Scientist: The target is the bacterial tRNA threonylcarbamoyladenosine biosynthesis protein TsaE: MTPFPRQHILPDEAGTMRLGAALAKGARGGDVLCLYGDLGAGKSVLARAYIRALCGADTEVPSPTFTLMQYYEAPKFDIIHADLYRLETLEEIIEIGLEERFDDALTLIEWPQRLGALLPAARLDISLTIDNDGSRLVRLVPHGQSWEGRCEHQ

Our starting design is an 89-residue minibinder: NLEFLEERLERIEERYERLQEKIAEAIREIEESEEGSEDREALEARLEFLIRILAFLAREIAIFEARIARLERGRGRRFRRRRRRRRRR

Predicted complex (target, then binder):
Amino acid sequence: MTPFPRQHILPDEAGTMRLGAALAKGARGGDVLCLYGDLGAGKSVLARAYIRALCGADTEVPSPTFTLMQYYEAPKFDIIHADLYRLETLEEIIEIGLEERFDDALTLIEWPQRLGALLPAARLDISLTIDNDGSRLVRLVPHGQSWEGRCEHQ
Amino acid sequence: NLEFLEERLERIEERYERLQEKIAEAIREIEESEEGSEDREALEARLEFLIRILAFLAREIAIFEARIARLERGRGRRFRRRRRRRRRR
Repeated sequence: MTPFPRQHILPDEAGTMRLGAALAKGARGGDVLCLYGDLGAGKSVLARAYIRALCGADTEVPSPTFTLMQYYEAPKFDIIHADLYRLETLEEIIEIGLEERFDDALTLIEWPQRLGALLPAARLDISLTIDNDGSRLVRLVPHGQSWEGRCEHQ
Repeated sequence: NLEFLEERLERIEERYERLQEKIAEAIREIEESEEGSEDREALEARLEFLIRILAFLAREIAIFEARIARLERGRGRRFRRRRRRRRRR
């Protein structure tokens, strides 16, 4: 119910984990979360904490870099965690078929730039960068009517 | 509800079948390629990619089938739509 701040400065990896768990409290089926950031910026750390908050602290959340997609059953909806870094062609993006579940599953997407025109209009963009001192800046940019009121204005 | 699950399962099964056809094609292309060539390596990488997607779809199918079975066992309910799909050739 309380909207999330659009910017977060996190001192370490534990901060990223806490943010992931906090964001999961507002999770809805049909949500698409697009994770941006360089390798090592904490995209997988945030995604893992998010998934564990919904599915249980002991849930195994392996990196989907090699499997491309991982599937989880949460109590109210399914979760798909995808890493599109290794995809190179439009044919591969079509064959992945992530958009088939955008209407009912919650989808966490690493490297969402690969989707191109398939990037859904309704989504939350989460950008992670590492500052010079090792802290993380996380920016939240909501898109679409389903995200109205879920993040602070500005 | 049971109807939503069955409609979703049908879509997943159709994607699974189309992917099996692409995998069969990829296997034939590998068999026709020159061993050790760069072309063959690219074909093998594509086959591996398709197999990973197929494995994901197979997991989805198993999950949806289990959900449908639980609903059917809970009330012993008959279902007309499953028989229509089995003869799709």

How does it sit?

Colleague: All structures and binding outcomes here are computational predictions, not experimental measurements. Two binder helices meet the target. On helix 2, F49, I53 and F56 cover a hydrophobic patch including target L68, M69, I80 and I96, while E60 pairs with target R101. On helix 1, R8, R15 and K22 reach the acidic stretch from target E95 to D104.

Scientist: What does the first round, F49->Y/L50->M/F64->L, do?

Colleague: It ranks far lower, with no reliable pose. Binder F49 originally nestles against target L68, L87 and I96, where a hydroxyl may be unwelcome. But L50, grazing target E95, and F64, against target R101, change too, so the cause is unclear.

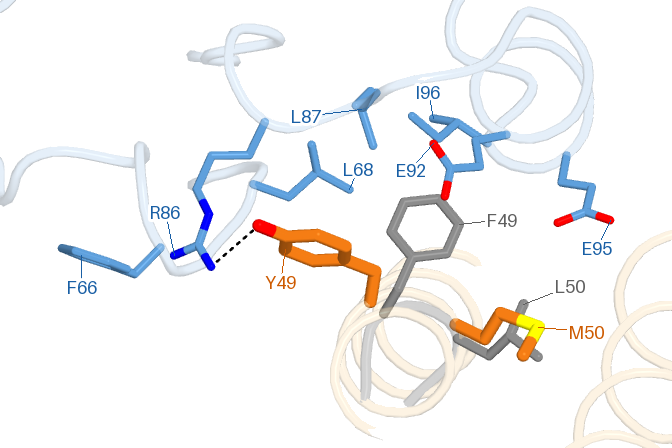
F49->Y and L50->M near target L68, L87 and E95, with old side chains gray, new ones orange and target residues blue. Throughout, dashed lines are the polar contacts of just the one model drawn; the text follows the consensus of the predictions, so the two can differ.

Scientist: And F49->Y/E60->Q/R67->P?

Colleague: Predicted affinity is much lower, and the placement is uncertain. Besides repeating the tyrosine, this removes the charges pairing binder E60 with target R101 and binder R67 with target E73 and D78. Proline may also disrupt helix 2.

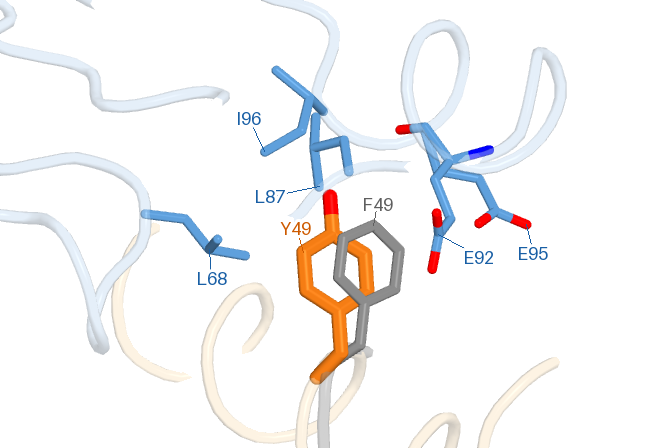
F49->Y overlaid on the parent's pose, near target L68, L87 and I96.

Scientist: What about I53->F/F56->Y/R67->K?

Colleague: It is far inferior by the score, without a dependable pose. In the parent sequence, I53 meets target E95 and I96, and F56 lies against target M69, Y71 and I80. Larger side chains may crowd that patch, though lysine could also weaken the binder's salt bridges at 67.

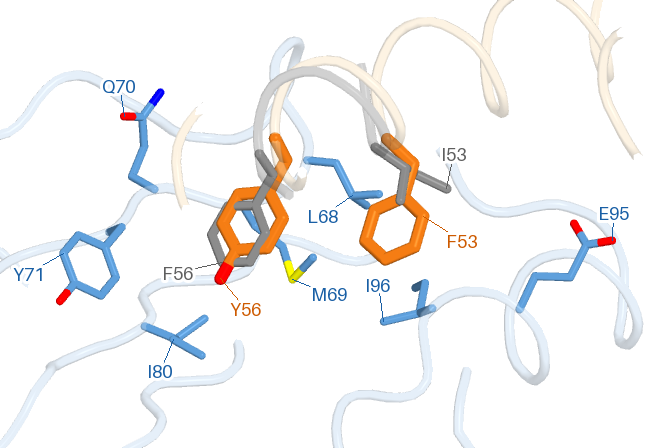
I53->F and F56->Y beside target M69, Y71, I80 and I96.

Scientist: Suppose we take R52->W/I53->F/F56->Y.

Colleague: That is predicted to diminish binding sharply, and the model cannot place it convincingly. Binder R52, which hydrogen-bonds to the backbone of target F66, is replaced. With R67 intact this time, suspicion falls on the shared I53->F/F56->Y pair.

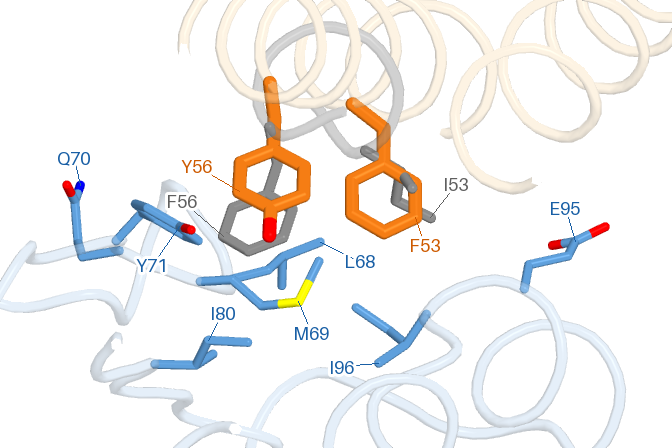
F56->Y and I53->F overlaid on the parent's pose, near target M69, Y71 and I96.

Scientist: How does R15->F/I53->S/E60->Q fare?

Colleague: It ranks far lower, again with no trustworthy pose. Phenylalanine cannot supply binder R15's hydrogen bonds to the backbone of target E95 and I96, and serine offers target I96 little hydrophobic surface. Either could matter, as could the lost charge at binder 60.

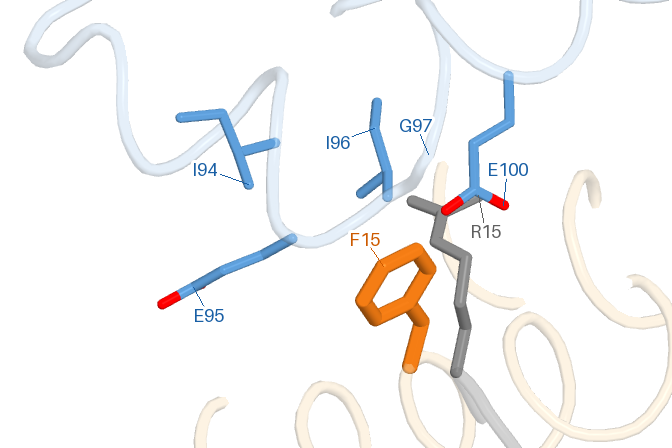
R15->F near target E95, I96 and E100.

Scientist: And R15->I/F49->H/I63->K?

Colleague: Predicted affinity falls a long way, and no clear pose emerges. The binder loses its hydrogen-bond donor at 15, and polar groups replace F49, beside target L68 and L87, and I63, beside target Y71. Their effects cannot be separated.

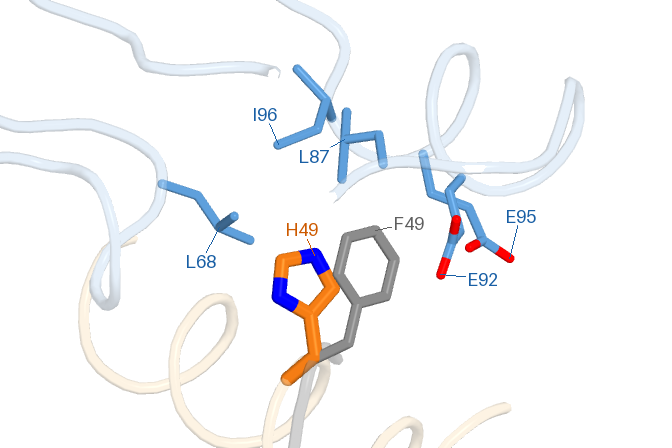
F49->H overlaid on the parent's pose, near target L68, L87 and I96.

Scientist: What comes of R8->K/A45->R/R52->H?

Colleague: It ranks higher and becomes the parent sequence. Binder K8 keeps the hydrogen bond to target E100's backbone and the salt bridges to D103 and D104, without arginine's close approach to target R101. That plausibly eases repulsion. Binder H52 retains the backbone bond to target F66 and adds contact with L68, while binder R45 finds no steady partner. No single substitution can claim the gain.

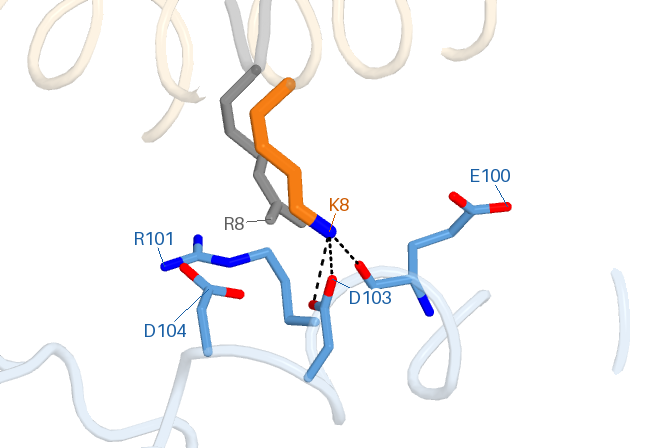
R8->K among target E100, R101, D103 and D104.

Scientist: From there, K22->R/L57->W/E60->Q?

Colleague: It ranks about level, so the parent sequence stays. Binder R22 adds a salt bridge to target E91, and W57 newly reaches target I96, G97, E100 and R101. However, binder Q60 trades the salt bridge to target R101 for a hydrogen bond, and binder R15 and H52 lose backbone bonds. Gains and losses may cancel.

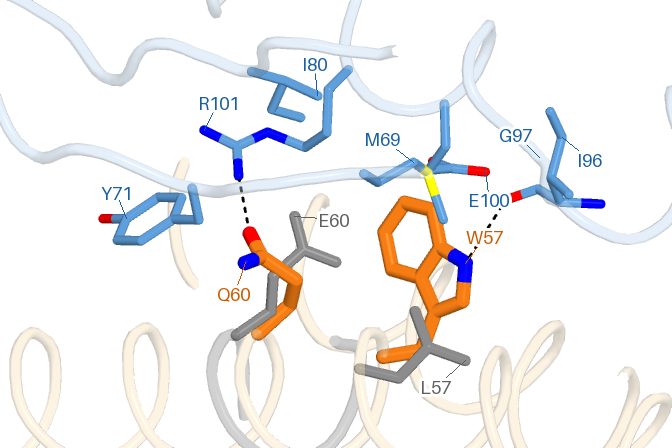
L57->W and E60->Q near target Y71, I96, E100 and R101.

Scientist: How about F4->T/K8->Q/F64->M?

Colleague: By the score, it is greatly inferior. Binder T4 loses touch with target D104, Q8 makes a hydrogen bond there in place of lysine's salt bridges, and M64 only brushes target R101. This acidic edge seems to favor a positive charge, though the lost rings may also count.

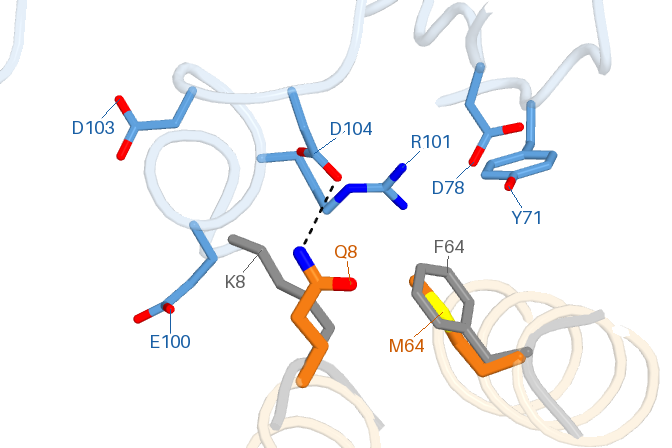
K8->Q and F64->M near target R101, D103 and D104.

Scientist: What happens with E17->D/R18->F/F49->I?

Colleague: This is predicted to boost binding, and all three carry forward into the parent sequence. Binder positions 17 and 18 have no steady target contact before or after. Binder I49 keeps target L68, L87 and E92, exchanging E95 for R86. Binder R45 now bonds to target R86's backbone, and L19 meets target E95, although K22 loses its salt bridge there. A smaller hydrophobe may let the helix settle differently, but its effect is not isolated.

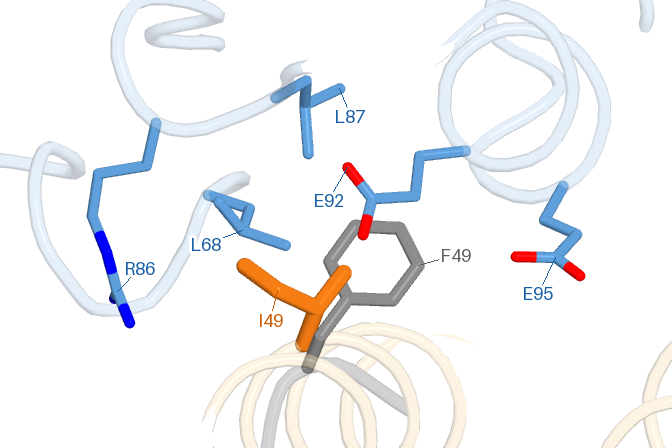
F49->I beside target L68, R86, L87 and E92.

Scientist: And R11->K/R59->E/E60->F?

Colleague: It ranks much lower. Binder K11 loses arginine's salt bridge to target E100, and position 59 still only skims target Y71. Binder F60 touches target Y71, I80 and R101 but cannot pair with R101's charge. The added packing apparently fails to repay the lost ion pairs.

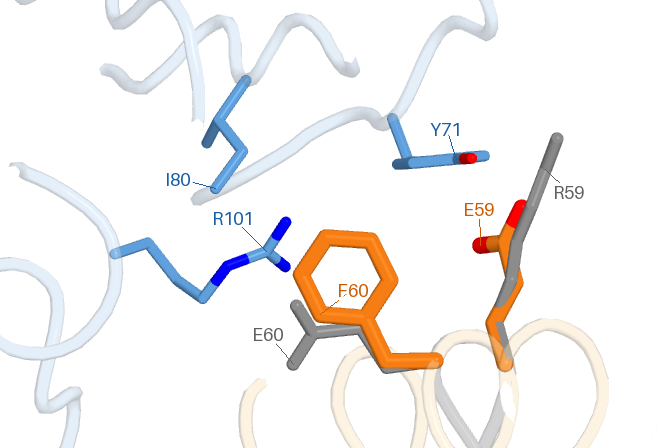
E60->F and R59->E near target Y71, I80 and R101.

Scientist: Where does R15->K/H52->M/F64->R land?

Colleague: Its predicted affinity is far lower. Binder K15 shifts from target I96's backbone to that of I94 and E95, and M52 loses the bond to target F66. Binder R64 pairs with target D104 but leaves R101. Simply keeping a positive charge at binder 15 does not preserve its contacts.

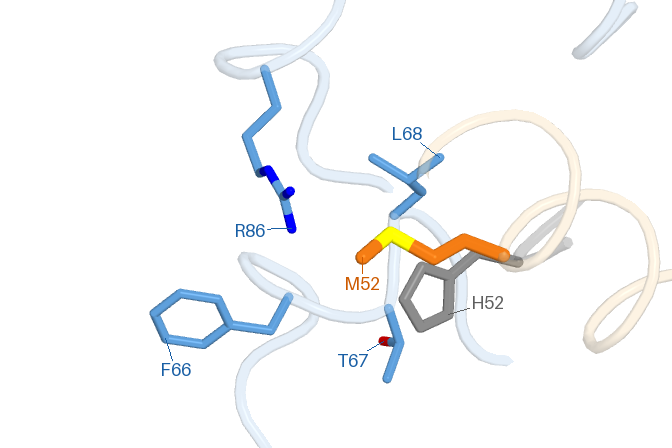
H52->M beside target F66, T67, L68 and R86.

Scientist: What about E48->V/I53->V/F56->W?

Colleague: The model predicts greatly diminished binding. Binder V48 gives up a salt bridge to target R86, and the shorter V53 keeps target I96 but loses L68 and E95. Binder W56 meets the same residues as phenylalanine, so its bulk seems to add little.

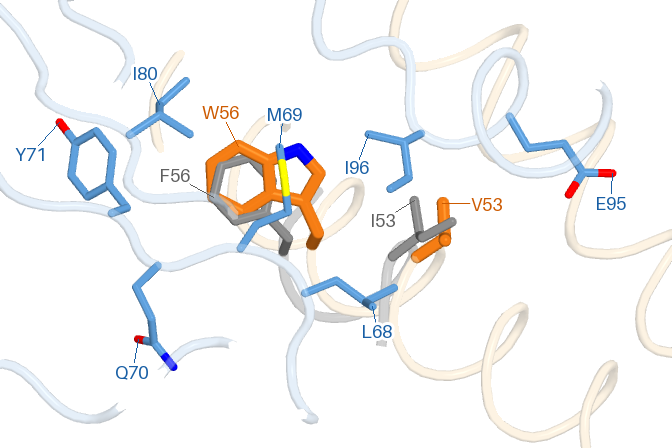
F56->W and I53->V near target L68, M69, Y71 and I96.

Scientist: And F4->Y/K8->Y/I63->Y?

Colleague: It is far inferior by the score. Binder Y4 hydrogen-bonds to target D104, but Y8 merely leans on target R101, losing the E100 backbone bond and D103 salt bridge. Binder Y63 keeps target Y71 and loses E73. As with glutamine, removing the charge at binder 8 may be costly.

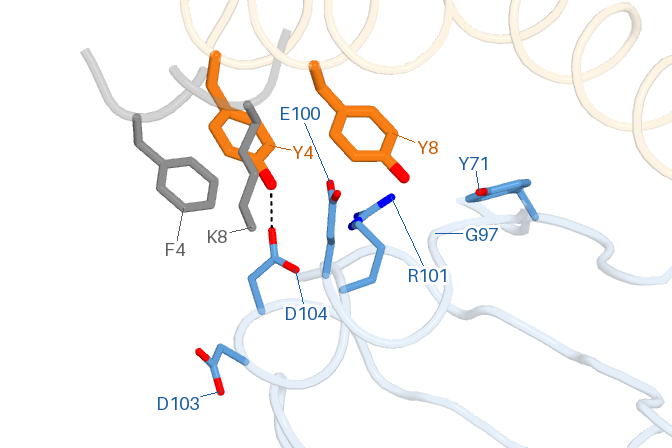
K8->Y and F4->Y near target E100, R101, D103 and D104.

Scientist: How does R15->V/I53->V/E60->Q do?

Colleague: It ranks far lower and has no credible pose. Valine cannot make binder R15's bond to target I96, and it shortens binder 53 at the hydrophobic patch. E60->Q also appears in the round that comes out level, so I suspect the valines more.

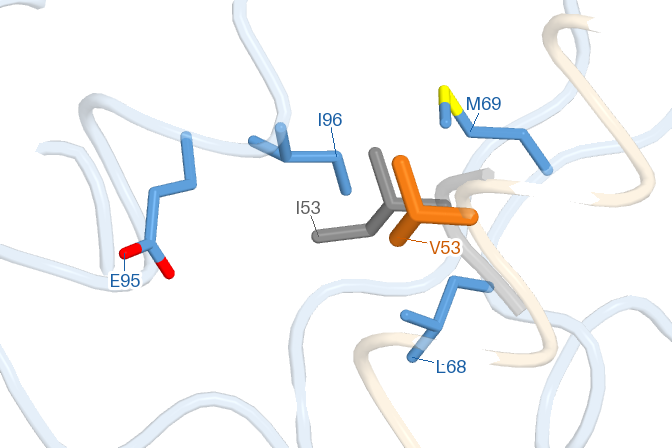
I53->V overlaid on the parent's pose, near target L68, E95 and I96.

Scientist: And K8->R/R15->A/F56->I?

Colleague: Predicted affinity drops steeply, leaving the pose unresolved. Arginine at binder 8 is compatible with the starting pose, so the likelier causes are alanine's inability to bond to target I96 and the missing ring against target M69, Y71 and I80.

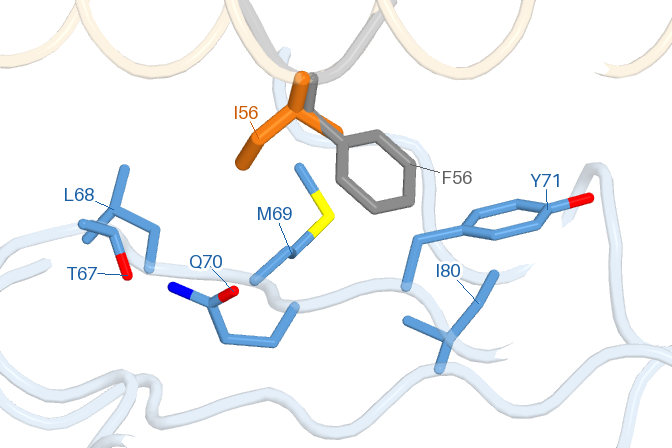
F56->I overlaid on the parent's pose, near target M69, Y71 and I80.

Scientist: What does I49->T/R59->K/E60->Q give?

Colleague: It ranks lower. Binder T49 retains target E92 but loses L68, R86 and L87, and binder R45's backbone bond goes too. Binder K59 now rests against target Y71, while Q60 hydrogen-bonds to target R101 instead of forming a salt bridge. Threonine is probably too small and polar for its site.

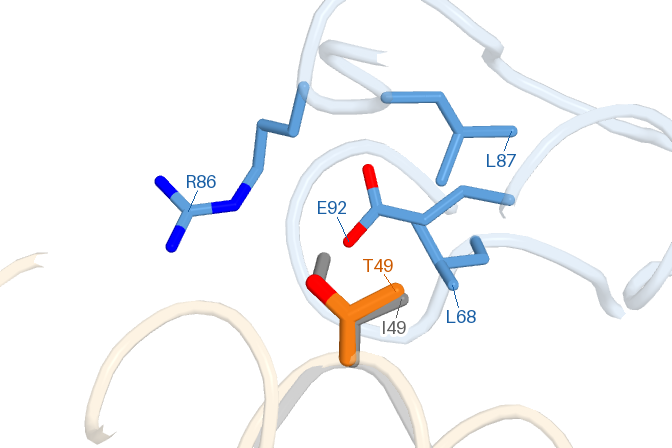
I49->T beside target L68, R86, L87 and E92.

Scientist: Which design is best overall?

Colleague: The one combining R8->K/A45->R/R52->H with E17->D/R18->F/F49->I. It ranks higher than the start and has a confidently predicted interface: NLEFLEEKLERIEERYDFLQEKIAEAIREIEESEEGSEDREALERRLEILIHILAFLAREIAIFEARIARLERGRGRRFRRRRRRRRRR

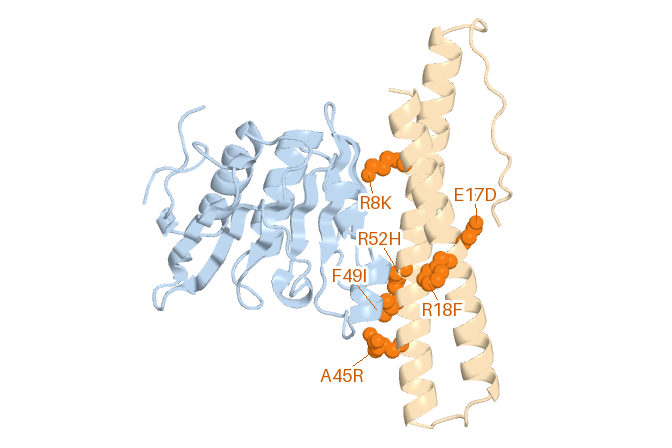
The final complex, with the target pale blue, the binder pale orange and side chains that differ from the start as orange spheres.

Scientist: So what does this target want from a binder?

Colleague: Every round combines substitutions, so the preferences are inferred. The predictions favor a hydrophobic core on binder helix 2: isoleucine at 49 and 53 against target L68, L87 and I96, and phenylalanine at 56 against target M69, Y71 and I80. Binder F4, I63 and F64 add packing at the edges, and H52 bonds to target F66's backbone.

Around that core, they favor complementary charges. Binder K8, R11, K22, R45, R46 and R67 face target acids, while binder E48 and E60 pair with target R86 and R101. Binder R15 bonds to target I96's backbone, and every variant replacing it ranks far lower.

The predictions argue against polar groups at binder 49, resizing 53 or 56, replacing R15, and removing the charge at 8. Extra contacts bring no evident benefit when existing salt bridges and backbone bonds are lost along the way.